Editing a minibinder against a nuclear transport factor 2 family protein

The target is a nuclear transport factor 2 family protein from Flavobacteriaceae.

Target sequence: MLHSNLRDMKILVCLLVIITGFSADAQETPEETAAKKTVESFFVAFHDQDSIALRELAHPSITMQSIAEDEEGNVNLTTDTYSDFIKAISSIPETTKFEEKLHSFEIKVNGPLANVITTYSFFVNGELSHCGVNSFQLFKEEDSWKIIYIVDTRSKEDCDSSIQFRIKN

Starting binder sequence: DEAVAELTPEQRAFLRKLMRRFDRRYGDDDDLSDEEKERKRAQLRETAVALLKNGSISFVFFFLFYQ

In silico complex, binder last:
Amino acid sequence: MLHSNLRDMKILVCLLVIITGFSADAQETPEETAAKKTVESFFVAFHDQDSIALRELAHPSITMQSIAEDEEGNVNLTTDTYSDFIKAISSIPETTKFEEKLHSFEIKVNGPLANVITTYSFFVNGELSHCGVNSFQLFKEEDSWKIIYIVDTRSKEDCDSSIQFRIKN
Amino acid sequence: DEAVAELTPEQRAFLRKLMRRFDRRYGDDDDLSDEEKERKRAQLRETAVALLKNGSISFVFFFLFYQ
């Protein structure tokens, strides 16, 4: 009787700890929220074609790369200057509508470093162009996060899986 | 033609490749009228020229990836 009751109490305590631990893991910290908001602001500025905001969100030393398959099936890494990226965004005619939709975020903060990984679908004039993953590295300079690195991947395959993940009940 | 003349030879070669890819992709699309195909083609060309004049070829490819 006494041994059975002690074991039942230990099982109950373990279950409570598991439940509370699971709930705690679901909450974003203030720094995770701030890093996420910096990435979200980058896409607001991108969609608004706001070159000033795009520049302000980035550290001057930002590196921007892409990983894509060429026509021969080789995976290549390319580097663009952030200034050329901003000029390109600003040049898109008003009649050409575009949208990058973000479907998920994975956020890790380690002191003054943050990593934000997002899945995305990219649309031009309402038509799906491609999907992929963005990987952001951020540096906390004083009291604000600055983007120091961006790399993306691109695919036309399995984009429905990415969208369906966001739509499921 | 004047906007295209402002492109470098490398940029013009990329533009030609992009437009050939578009023509191959939409040449067999029976869901679009000839007028709609021409409108889409003109819009793509205008956007591509603007991007090439003010950006890198790699970003033009990102924006219009497999168009």

Every structure and binding outcome here is a computed prediction, and nothing has been measured.

Q: What is your call on the binder edits N54Y+F61T: keep, cut, or indifferent?

A: Cut; predicted binding worsens sharply. In the starting design, binder Asn54 on helix 3 rests against the target's Lys87 and Ser91, while binder Phe61 on helix 4 only grazes target Arg154. Tyrosine may be too bulky for position 54, but the variant cannot be placed reliably on the target.

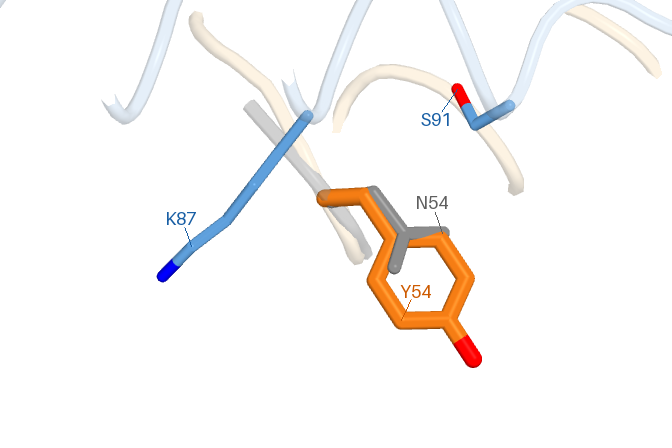
N54Y overlaid on the starting pose near target Lys87 and Ser91, with the old side chain gray, the new one orange and target residues blue. Throughout, dashed lines are the polar contacts of just the one model drawn; the text counts only contacts that most of the models share.

Q: Does A50R+F61A+F65Y compromise binding relative to the working design, still the starting sequence?

A: Yes, severely, and the prediction finds no dependable binding position. Binder Ala50 sits against the target's Ser91 and Pro93, where a long arginine may not fit. Binder Phe65 lies on target His130, Arg154 and Lys156, so two separate patches change at once.

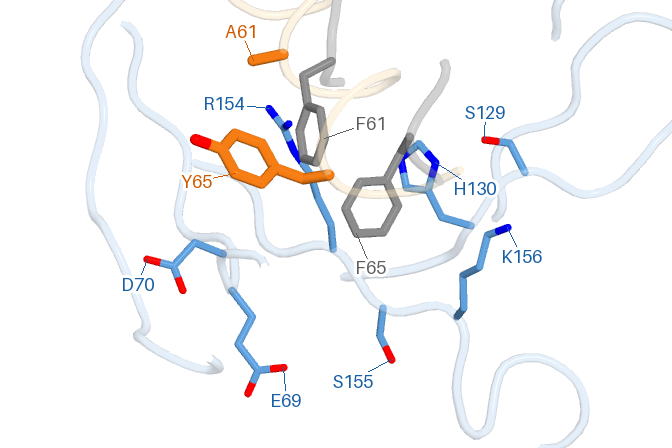
F65Y and F61A overlaid on the starting pose near target His130, Arg154 and Lys156.

Q: Is the T47F+F63L variant an improvement over the working design?

A: No, it is a long step backward in predicted binding, with no trustworthy placement. Binder Thr47 hydrogen-bonds to target Thr96, which a phenylalanine side chain cannot do. Binder Phe63 nestles among the target's Ile92, Thr96, Phe98, Phe122 and Val124, a largely hydrophobic patch that leucine may fill less well.

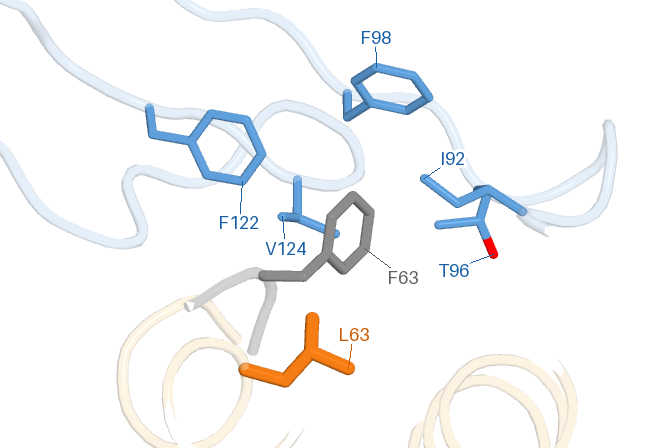
F63L overlaid on the starting pose among target Ile92, Phe98, Phe122 and Val124.

Q: Is the L51S+S58N+F59Y variant a poorer binder than the working design?

A: Yes, it is predicted to be far poorer, and its position is uncertain. Binder Leu51 covers target Ala88 and Ile92, and binder Phe59 covers target Phe85, Ala88 and Ile89. Hydroxyl groups probably suit this greasy surface badly, and S58N may also disturb a hydrogen bond to target Asp80.

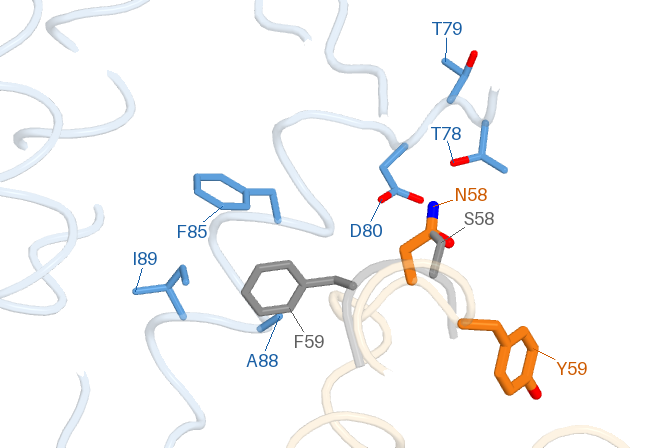
F59Y and S58N overlaid on the starting pose near target Asp80, Phe85 and Ile89.

Q: What does E46F+F59Y+F63W do to the binder's affinity?

A: It lowers predicted affinity greatly, leaving no convincing bound arrangement. Binder Glu46 leans on target Pro93, while binder Phe59 and Phe63 already occupy hydrophobic patches. All three replacements are larger, so crowding is plausible, though none can be blamed alone.

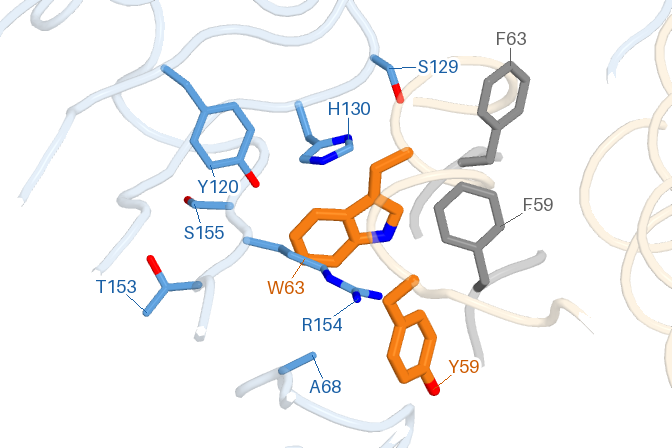
F63W and F59Y overlaid on the starting pose, with target Tyr120, His130 and Arg154.

Q: Give me a call on Q43V+F61A: keep, cut, or indifferent?

A: Keep; predicted binding improves, and this becomes the working design. Binder Gln43 hydrogen-bonds to the target's Asn125 and Thr95 backbone, whereas valine only brushes them. Binder Ala61, like the phenylalanine it replaces, hardly reaches target Arg154.

Those contacts do not explain the gain, which may come from a shift in seating. The binder's Glu46 and Ser58 gain hydrogen bonds to target Thr95 and Thr78 respectively, and its Phe62 meets target Tyr120, although its Ala50 leaves target Pro93.

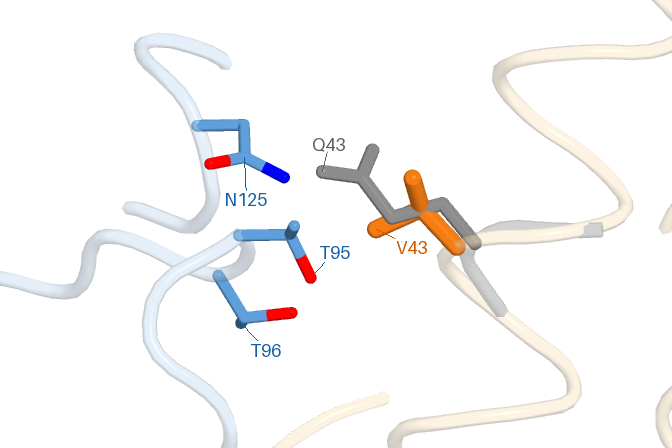
Q43V beside target Thr95, Thr96 and Asn125.

Q: Does E46D+F63Y+Y66E compromise binding relative to the working design?

A: Yes, modelled binding suffers badly, and no reliable complex emerges. E46D shortens a side chain that reaches target Pro93 and Thr95. F63Y brings a hydroxyl to the hydrophobic patch around target Phe98, where burying it could be costly. Y66E adds a charge at a position that only skims target Lys156.

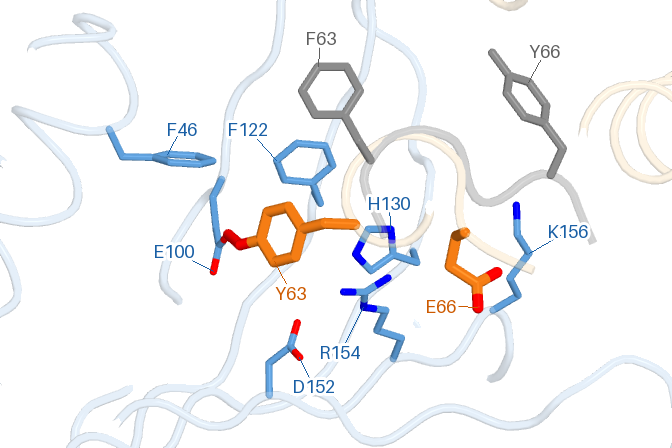
F63Y and Y66E with target Phe46, Glu100, Phe122 and Lys156.

Q: Is the F62Y+F65N variant an improvement over the working design?

A: Yes, it is a predicted improvement, and both edits carry forward. Binder Tyr62 keeps the packing against the target's His130, Asp152 and Arg154 and adds a hydrogen bond to its Glu100, a carboxylate well suited to a hydroxyl. Binder Asn65 gives up phenylalanine's packing on target His130, but lies against target Ser129 and Lys156 and bonds to the Ser129 backbone.

Binder Phe63 also gains a backbone hydrogen bond to target Ser129. Together these polar contacts seem to outweigh a lost salt bridge between binder Arg21 and target Glu71.

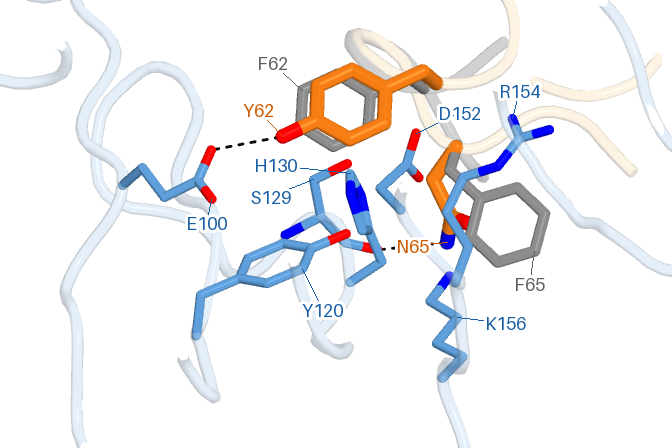
F62Y and F65N with target Glu100, Ser129, His130 and Lys156.

Q: Is the F59L+L64F variant a poorer binder than the working design?

A: No, it is predicted to bind better, and both edits stay. Binder Leu59 holds on to target Phe85 but loses the ring's contacts with target Ala88 and Ile89, and binder Phe64 only grazes target Val124 and Ser129. The benefit may be indirect: binder Asn54 gains a hydrogen bond to target Ser91 and contact with target Ala88, and binder Tyr62 reaches target Phe122.

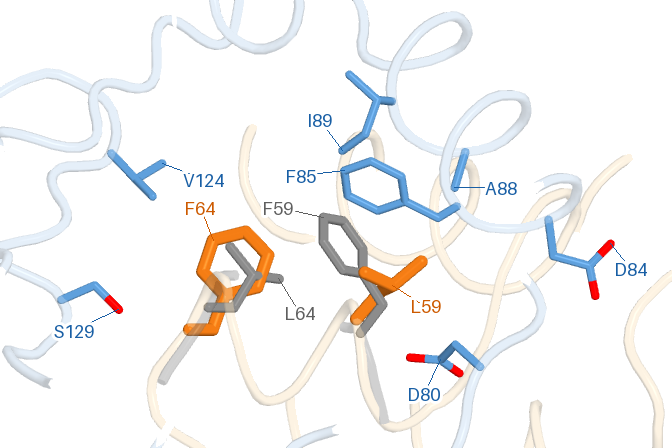
F59L and L64F with target Phe85, Ala88, Ile89, Val124 and Ser129.

Q: What does K40T+F64W do to the binder's affinity?

A: It lowers the expected affinity, so both edits are dropped. Binder Lys40 forms a salt bridge with target Glu127, while the short, neutral threonine makes no lasting contact. Binder Trp64 does settle onto target Val124, but that apparently cannot repay the missing charge pair and the lost hydrogen bonds to target Thr95 and Ser129.

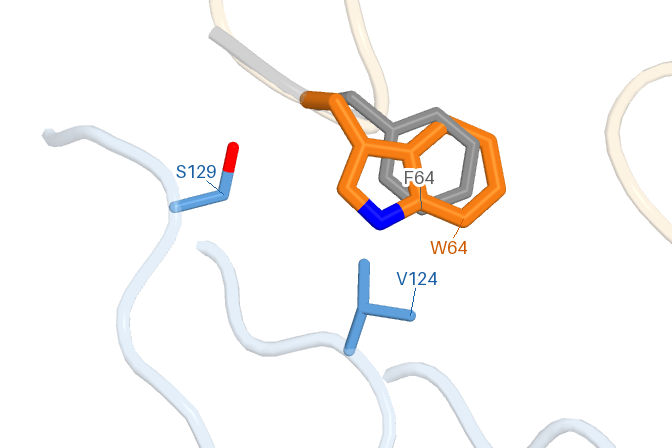
F64W beside target Val124 and Ser129.

Q: Your call on E46I+N54T: keep, cut, or indifferent?

A: Cut; computed binding is much worse. Binder Ile46 loses glutamate's hydrogen bond to target Thr95 and most of its contact with target Pro93. Binder Thr54 retains target Ala88 but loses asparagine's hold on target Lys87 and Ser91. The binder's Ser56 and Ser58 lose hydrogen bonds too, suggesting that the disturbance spreads beyond the edited sites.

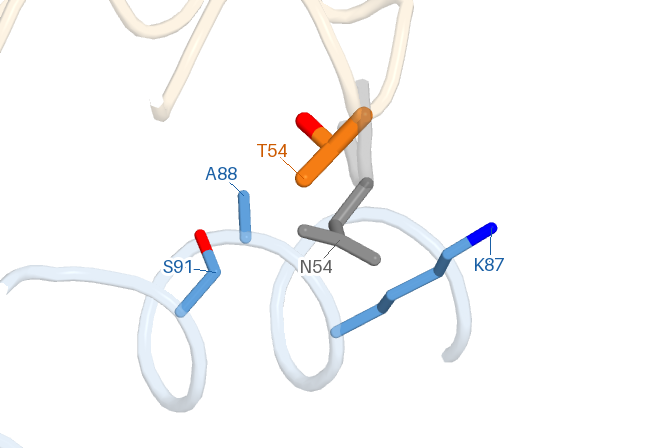
N54T beside target Lys87, Ala88 and Ser91.

Q: Does K40H+T47S+Y62I compromise binding relative to the working design?

A: Yes, the predicted damage is large, and the variant has no credible placement. Isoleucine can neither reproduce binder Tyr62's hydrogen bond to target Glu100 nor offer a flat ring to target Tyr120, Phe122 and His130. K40H probably weakens the pairing with target Glu127, and T47S removes a methyl group beside target Thr96. Any of these could contribute.

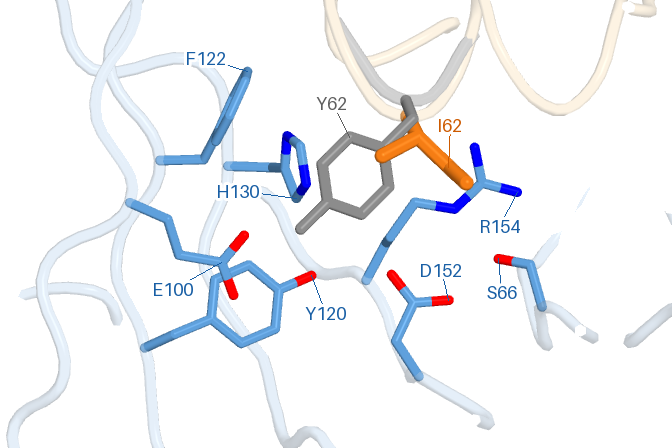
Y62I among target Glu100, Tyr120, Phe122 and His130.

Q: Is the S58G+Q67P variant an improvement over the working design?

A: No, predicted binding is about on par, and the working design stands. Glycine removes binder Ser58's hydrogen bond to target Thr78. Binder Pro67 keeps glutamine's contact with target Asp70 and adds target Glu71, while binder Asn65 gains a hydrogen bond to target Arg154. The loss and the gains may cancel.

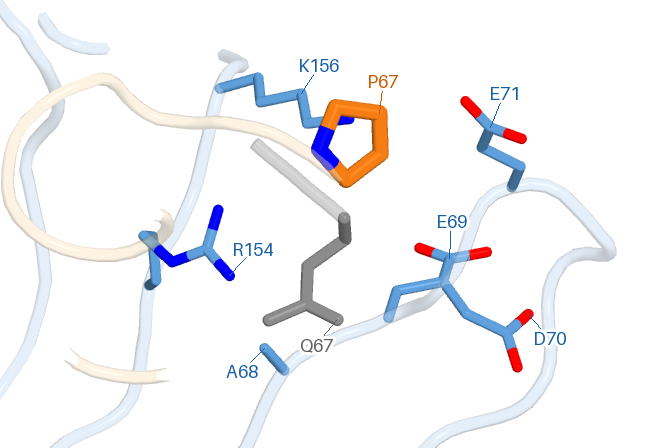
Q67P near target Asp70, Glu71, Arg154 and Lys156.

Q: Is the L51I+K53A+Q67P variant a poorer binder than the working design?

A: No, it is modelled as a better binder, and all three edits are adopted. Binder Ile51 keeps leucine's contact with target Ile92 but leaves target Ala88. Binder position 53 has no consistent contact before or after.

Binder Pro67 again spans target Asp70 and Glu71, and binder Asn65 again bonds to target Arg154. This time binder Ser58 remains, switching its hydrogen bond from target Thr78 to Asp80. Keeping the serine may let the new tail contacts pay off, though L51I or K53A could also be responsible.

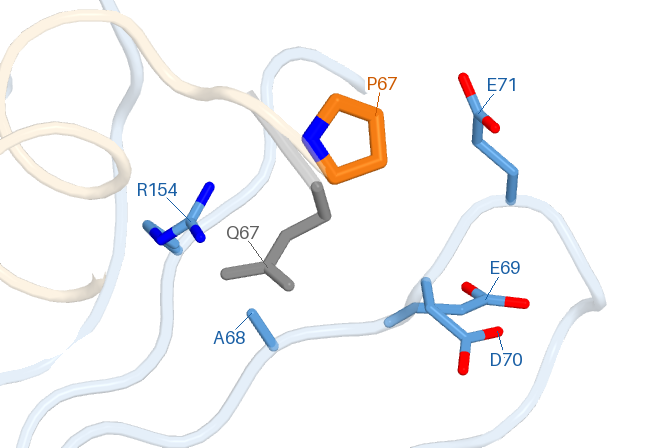
Q67P near target Glu69, Asp70, Glu71 and Arg154.

Q: What does N54A+Y66L do to the binder's affinity?

A: It lowers computed affinity, and the variant is set aside. Binder Ala54 still touches target Lys87 but trades target Ser91 for Ala88. Binder position 66 bonds to target Arg154 through its backbone, which leucine preserves. The loss of asparagine therefore looks the likelier cause.

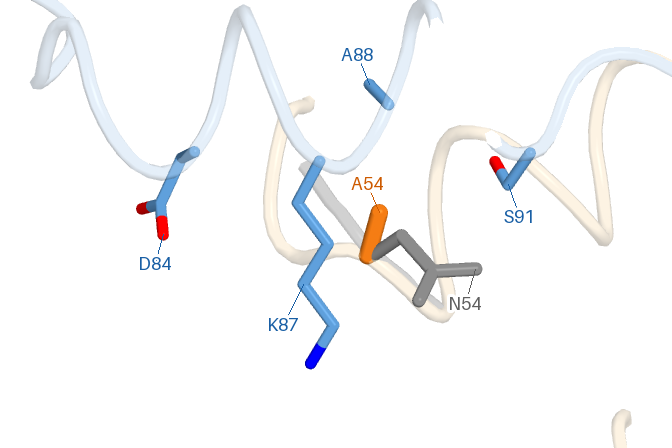
N54A beside target Asp84, Lys87, Ala88 and Ser91.

Q: Give me a call on D30P+L44T+Y66L: keep, cut, or indifferent?

A: Indifferent; predicted binding is essentially flat, so the working design is unchanged. Binder positions 30 and 44 make no persistent target contact either way, and binder Leu66 keeps the backbone bond to target Arg154. A new salt bridge from binder Lys17 to target Glu71 brings no clear benefit. Y66L seems tolerated, which strengthens the suspicion against N54A.

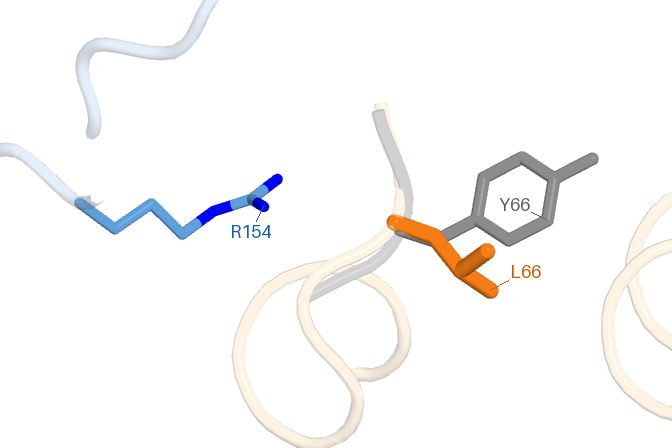
Y66L beside target Arg154.

The best design overall carries Q43V+L51I+K53A+F59L+F61A+F62Y+L64F+F65N+Q67P. It is predicted to bind far better than the start, and its interface is modelled with confidence.

Final binder sequence: DEAVAELTPEQRAFLRKLMRRFDRRYGDDDDLSDEEKERKRAVLRETAVAILANGSISLVAYFFNYP

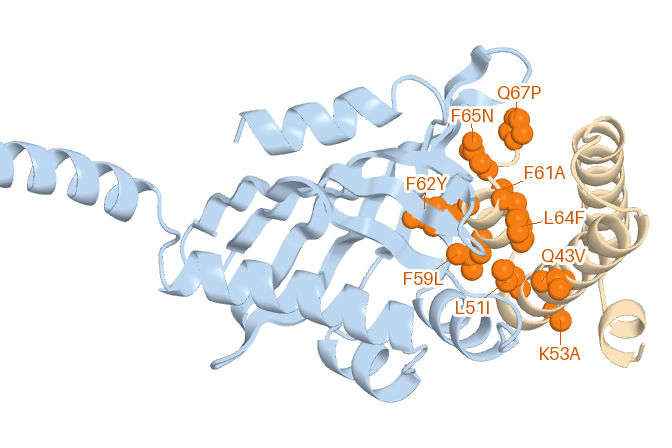
The whole final complex, with the target pale blue, the binder pale orange and side chains that differ from the start as orange spheres.

The predictions favor two aromatic anchors on binder helix 4. Position 63 suits phenylalanine, set against the target's Ile89, Ile92, Phe98 and Phe122. Position 62 suits tyrosine, which lies among the target's Tyr120, Phe122 and His130 and hydrogen-bonds to its Glu100. Beside them, the binder's medium-sized hydrophobic Ile51 and Leu59 cover target Ile92 and Phe85.

Around this core, the predictions favor polar side chains with partners: binder Lys40 with target Glu127, binder Glu46 and Thr47 with target Thr95 and Thr96, binder Asn54 against target Lys87 and Ser91, and binder Ser56 and Ser58 with target Asp80. In the binder's tail, Asn65 suits the target's Ser129 and Arg154, and Pro67 fits against its Asp70 and Glu71.

They disfavor variants that put leucine, tryptophan or tyrosine at binder position 63, remove the ring at 62, add hydroxyls at 51 or 59, put arginine at 50, or replace Lys40, Glu46, Thr47 or Asn54. Each of those edits comes in company with others, so the warnings are firmest where they recur, above all at binder positions 46, 54 and 63.